# Minibinder design against outer membrane protein P6

The target was bacterial outer membrane protein P6: MSERYGPTLAVQPSRPSAYILYFETGGNVLTAESTVALKALRTEIAERPASEVLVIGHTDRVGSVDGNDKLSLKRAELIRGVLIESGVDAGKLETIGRGERDPLVPTADEVDEPRNRRVEINVR

The starting binder was: SSLLDRIRDLIRQMSGPDAPFAAANFRVFLRMIAEVDDEAQKRKEMEQFYGTMKVLLEEERNQ

A model of the two together, with the target as the first chain:
């Protein structure tokens, strides 16, 4: 028999979680698998009222640097928008775009790389 | 019917707990696509989104 108090411990922040969501070529449409993952992530965020969420957009190296800066931010904004429309408080969310400068898989310039067409989501 | 109408009809078939998420996703998609000037790119993205929503509907049915 435990000698501890019966009441539950105070709510603690969850361990940081990292998620990666992938996009179809040349646009702002998530793959189907990533859409299902985003649904699950929305539920997790809703169950963690103290959480903070950072959304980081990325591209591969196809196209211009300036174009990819804009595309990466739009990808992050898409994720933010879906979360807000799904009931997540906007105050919990931050977005940044990194263009092609932080590849998951390093490539030469102009190499199509699906693993770099992504959003990283950090839930703290 | 238009491709957008077909997407809308897919989302209306969702009746479970995931339906609000699909509707939210579609509202955001509409805002994003409105900023796309190239009609071929719009059609490409609508086709991609249609495929994604179809998977989401299949996931709902398998739960």
């Amino acid at each position: 028999m435990s000698e501890r108090y019966g009441p539950t411990l105070a709510v603690q922040p969850s361990r940081p979680s990292a998620y990666i969501l992938y996009f179809e070529t040349g646009g702002n449409v998530l793959t189907a698998e990533s859409t299902v993952a985003l649904k699950a992530l929305r539920t997790e965020i809703a169950e963690r009222p103290a959480s903070e969420v950072l959304v980081i957009g990325h591209t591969d190296r196809v196209g211009s640097v300036d174009g990819n800066d804009k595309l990466s931010l739009k990808r992050a904004e898409l994720i933010r928008g879906v979360l807000i429309e799904s009931g997540v408080d906007a105050g919990k969310l931050e977005t940044i775009g990194r263009g092609e400068r932080d590849p998951l898989v390093p490539t030469a310039d102009e190499v199509d790389e699906p693993r770099n067409r992504r959003v990283e989501i950090n839930v703290r | 019917s238009s491709l957008l109408d077909r997407i809308r009809d897919l989302i209306r078939q969702m009746s479970g707990p995931d339906a609000p998420f699909a509707a939210a996703n579609f509202r955001v998609f509409l805002r994003m696509i409105a900023e796309v000037d190239d009609e071929a790119q719009k059609r490409k993205e609508m086709e991609q989104f249609y495929g994604t929503m179809k998977v989401l509907l299949e996931e709902e049915r398998n739960q």

All structures and outcomes here were computed, and none was measured by experiment.

Step 1. R31H replaced a helix 2 arginine that formed a salt bridge with target E85. Against the starting design, it likely tied on binding, and it was not kept. The histidine made no lasting target contact, suggesting that this bridge was dispensable, perhaps because binder R27 also paired with E85.

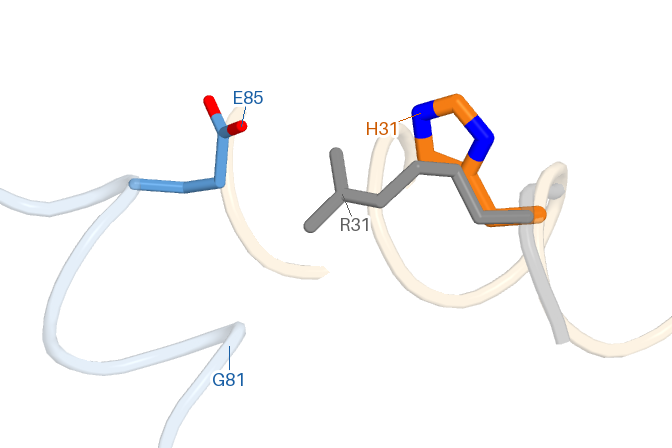
R31H beside target G81 and E85, with the old side chain gray, the new one orange and target residues blue. Here and below, any dashes link polar atoms that lie close in one sampled model; the text counts only contacts that most of the models share.

Step 2. T52V changed a helix 3 threonine that hydrogen-bonded to the backbone of target L30 and rested against A32 and T35. The variant was predicted to bind more favorably than the starting binder, and it became the working design. Valine lost the hydrogen bond but still touched A32 and T35, while binder M32 left target N28. Exchanging a hydroxyl for a methyl probably suited a partly buried site without adding much bulk.

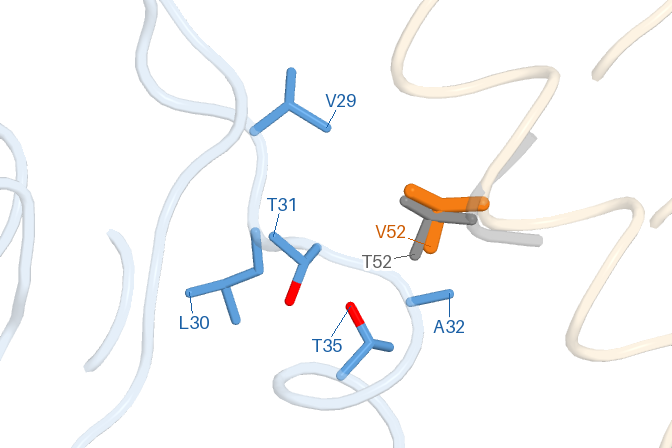
T52V with target V29, L30, T31, A32 and T35.

Step 3. F21Q replaced the helix 2 phenylalanine seated among target T35, L38, K39 and V82. The variant was expected to bind far more weakly than the working design and was dropped. It could not be placed reliably on the target. A polar amide was probably a poor substitute for a ring in this largely nonpolar pocket.

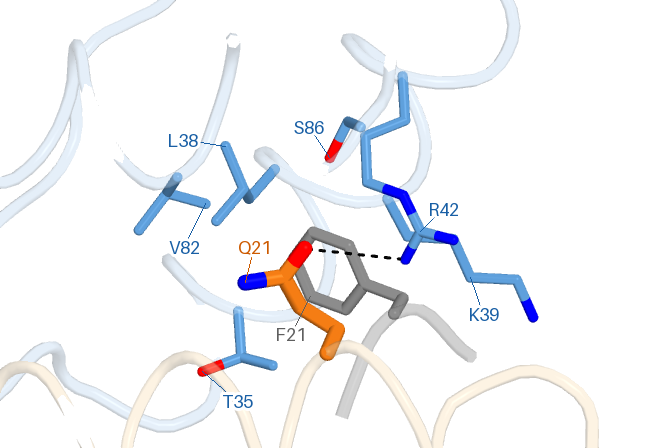
F21Q among target T35, L38, K39 and V82.

Step 4. E45D and V52K altered helix 3, where E45 touched target G27 and V29, and V52 touched target A32 and T35. With both introduced, predicted binding declined sharply, and neither was retained. No dependable binding geometry emerged. A long, charged lysine may have been hard to accommodate at the valine site, although its effect could not be separated from shortening E45.

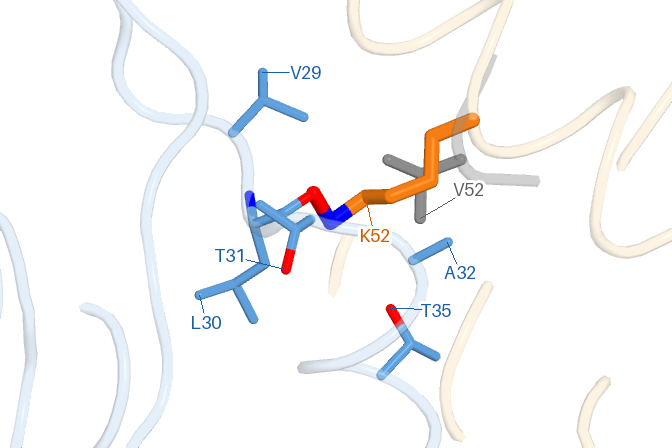
V52K near target L30, A32 and T35.

Step 5. Q41W replaced a helix 3 glutamine that hydrogen-bonded to the backbone of target G26. Against the working design, it likely lost on binding and was set aside. Tryptophan only grazed target N28. Binder E45 traded target V29 for a hydrogen bond to the N28 backbone, and binder V52 traded target T35 for E24 and V29, suggesting that the large ring shifted the helix.

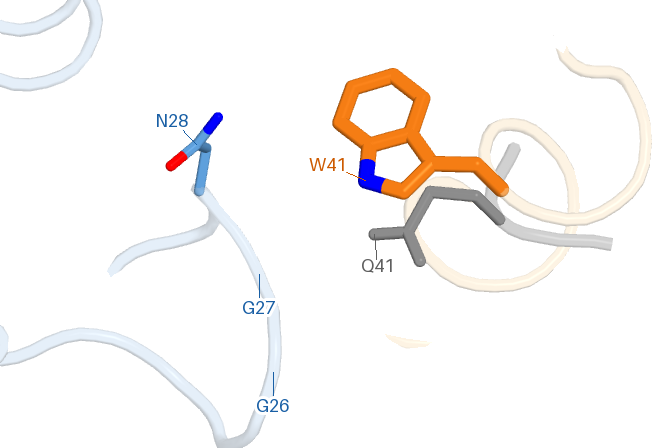
Q41W beside target G26, G27 and N28.

Step 6. R27A and V55M changed a helix 2 arginine paired with target E85 and a helix 3 valine touching target A32. The variant was computed to bind far less favorably than the working design and was discarded. Its position on the target was uncertain. Losing the salt bridge, crowding A32 with methionine, or both could have been responsible.

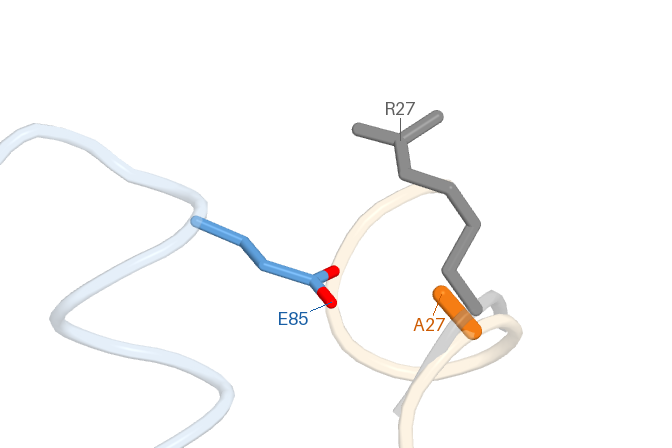
R27A opposite target E85.

Step 7. Q48K and V52I were made together in helix 3. Q48 lay against target E24 and V29 and hydrogen-bonded to the T25 backbone, while V52 met target A32 and T35. The variant was expected to bind more weakly, so the working design stood. Lysine preserved the glutamine's contacts, and isoleucine added target T31. Binder E59 gained target V36 and a salt bridge to K39, but binder M32 and F49 lost target K74 and V29, respectively. These mixed changes did not clearly explain the result.

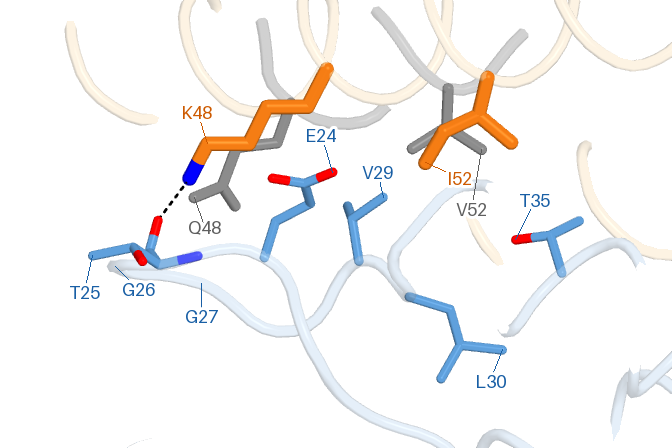
V52I and Q48K with target E24, T25, V29 and T35.

Step 8. A24I enlarged a helix 2 alanine lying against target E85. When it entered the working design, modelled binding fell steeply, so alanine stayed. Isoleucine reached target V82 as well as E85, but binder F21 lost target T35 and binder E45 lost target V29. The branched side chain probably wedged apart closely fitting helices.

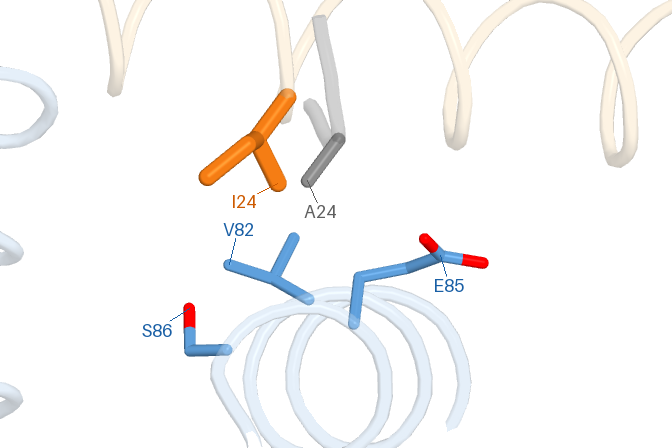
A24I against target V82, E85 and S86.

Step 9. M32D and K44R replaced a helix 2 methionine resting on target K74 and L78 and a helix 3 lysine that brushed target T25 and G26. The pair likely won on binding against the working design, and both were carried forward. Aspartate formed a salt bridge with K74 and still touched L78. Arginine remained as peripheral as lysine, and binder Q41 lost its hydrogen bond to target G26. The new charge pair was a plausible cause, but neither mutation was tested alone.

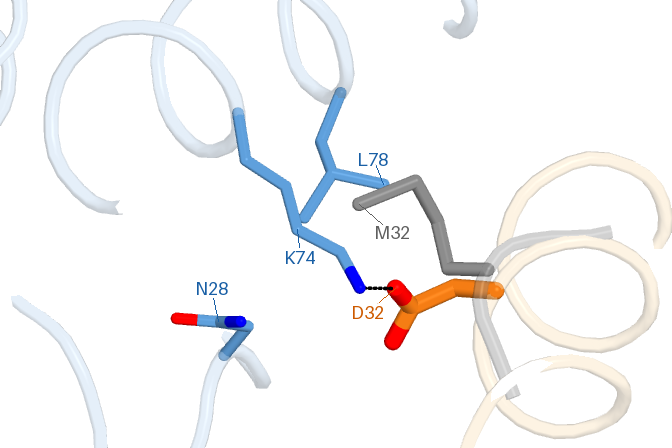
M32D with target N28, K74 and L78.

Step 10. L3T and E45L changed a helix 1 leucine with no persistent target contact and the helix 3 glutamate touching target V29. The variant was predicted to bind much less favorably than the working design and was rejected. No trustworthy model of the complex resulted. Threonine may have weakened the binder's own fold, though this step could not apportion the loss.

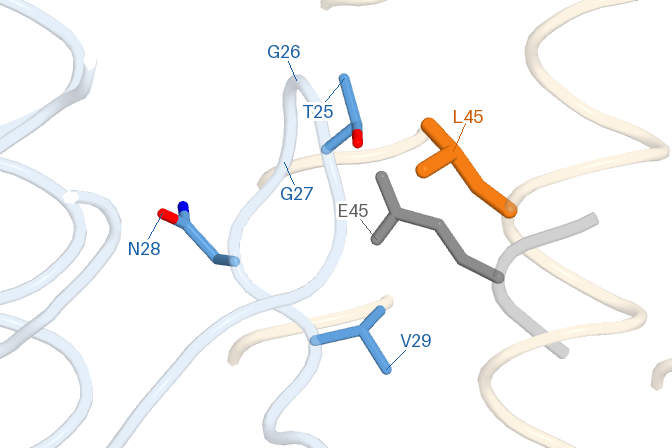
E45L beside the target loop from T25 to V29.

Step 11. F21Y and V28I enlarged two helix 2 residues. F21 sat among target T35, L38, K39 and V82, and V28 against target L78, G81, V82 and E85. Far weaker binding was expected than for the working design, and both were dropped. The binder's placement was unresolved. Either the added hydroxyl or the extra carbon may have overfilled a snug site.

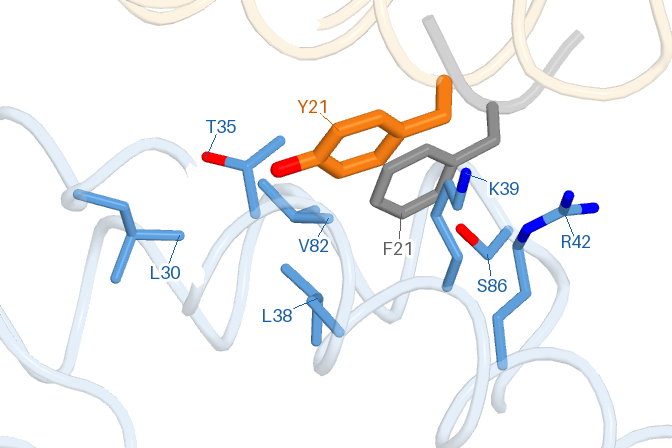
F21Y among target T35, L38, K39 and V82.

Step 12. D32W and Q41Y replaced the aspartate that paired with target K74 and touched L78, and the glutamine that now only skimmed target G26. With these in the working design, predicted binding declined, and neither was kept. Tryptophan lay against target N28, K74 and L78, and tyrosine hydrogen-bonded to the G26 backbone. Binder E45 exchanged target V29 for a backbone hydrogen bond at N28, and binder F21 lost target T35. The gains apparently did not repay the lost salt bridge and disturbed packing.

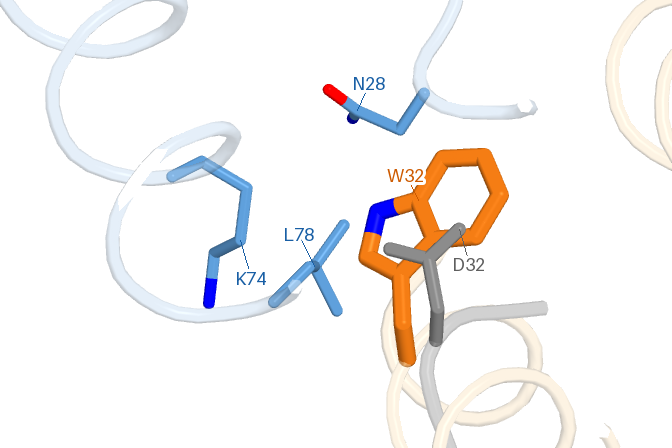
D32W with target N28, K74 and L78.

Step 13. F21I and V52L changed the ring held by target T35, L38, K39 and V82 and the valine on target A32 and T35. Against the working design, the pair likely lost heavily on binding and was discarded. The modelling gave no reliable arrangement. Both replacements were hydrophobic, so shape probably mattered at one or both sites.

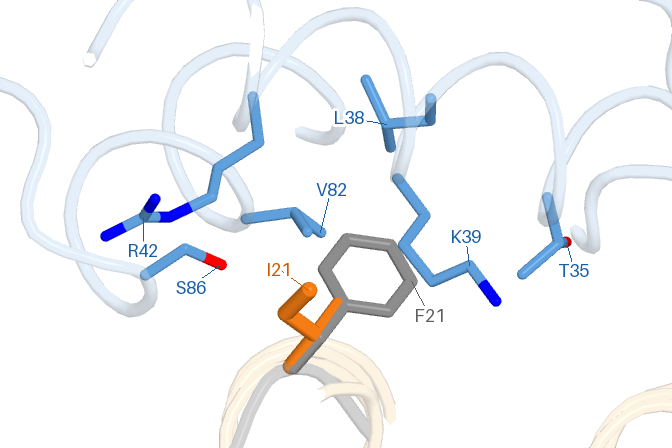
F21I, laid onto the earlier design's pose, with target T35, L38, K39 and V82.

Step 14. D18E and F49T altered a helix 2 aspartate that lay against target K39 in a salt bridge and a helix 3 phenylalanine touching target V29. The variant's modelled binding was far less favorable, leaving the working design unchanged. Its contacts could not be assigned with confidence. The longer acid may have misaligned the bridge, or removing the ring may have left a cavity.

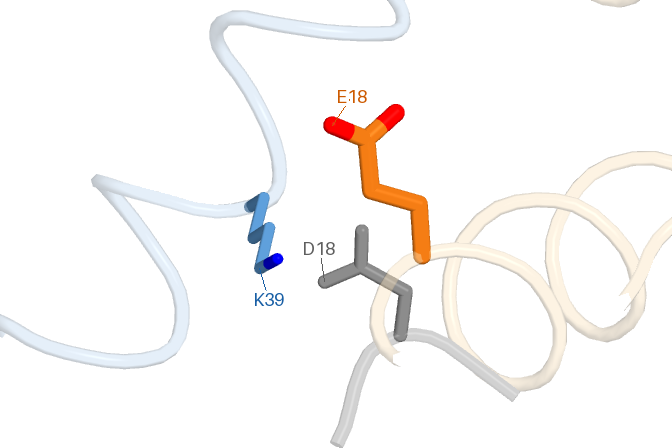
D18E opposite target K39.

Step 15. F49L alone replaced the same phenylalanine next to target V29. The variant was expected to bind much more weakly than the working design and was not adopted. It found no well-defined position on the target. Since leucine was also nonpolar, the ring's size or shape probably mattered, perhaps in supporting the binder's own helices.

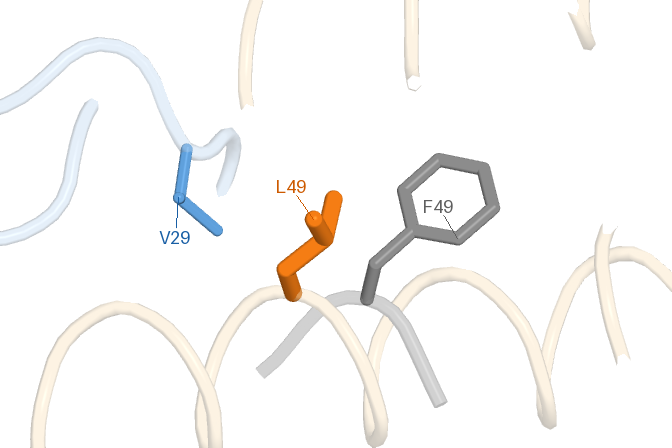
F49L beside target V29.

Step 16. P20I and E45L replaced a helix 2 proline without stable target contact and the helix 3 glutamate resting on target V29. When they were introduced into the working design, predicted binding improved, and both were kept. Isoleucine reached target S86, while leucine only brushed target G26, G27 and V29. Binder Q41 regained its hydrogen bond to the G26 backbone, and binder V28 and F49 lost target E85 and V29, respectively. The new contact or a more regular helix may have helped, but neither mutation was isolated. E45L was tolerated here, suggesting that the loss in step 10 involved L3T.

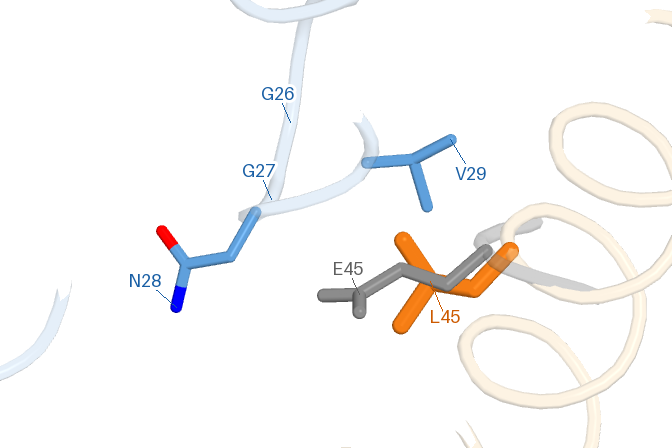
E45L with target G26, G27, N28 and V29.

The best design overall carried P20I, M32D, K44R, E45L and T52V. It had a confidently modelled interface and was predicted to bind far better than the start. Its sequence was: SSLLDRIRDLIRQMSGPDAIFAAANFRVFLRDIAEVDDEAQKRRLMEQFYGVMKVLLEEERNQ

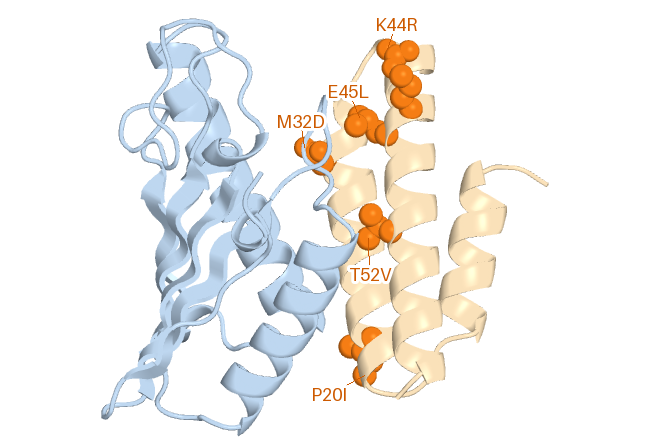
The final complex, with the target pale blue, the binder pale orange and side chains that differ from the start as orange spheres.

The predictions favored a close fit along binder helices 2 and 3. On helix 2, that meant phenylalanine at 21 in the pocket of target T35, L38, K39 and V82, a small alanine at 24, and valine retained at 28. Around these, binder D18 paired with target K39, binder R27 with target E85, and binder D32 and E35 with target K74, while the bridge from binder R31 appeared optional. Aspartate at 32 and isoleucine at 20 were each favored only as part of a double mutation.

On helix 3, the predictions favored compact, nonpolar valine at 52 and phenylalanine at 49, with glutamines at 41 and 48 hydrogen-bonding to the target loop's backbone. They disfavored extra bulk at 24 or 41 and loss of the phenylalanine at 21 or 49. Larger residues at 28, 52 and 55, and tryptophan at 32, also fared poorly, though always alongside a second mutation.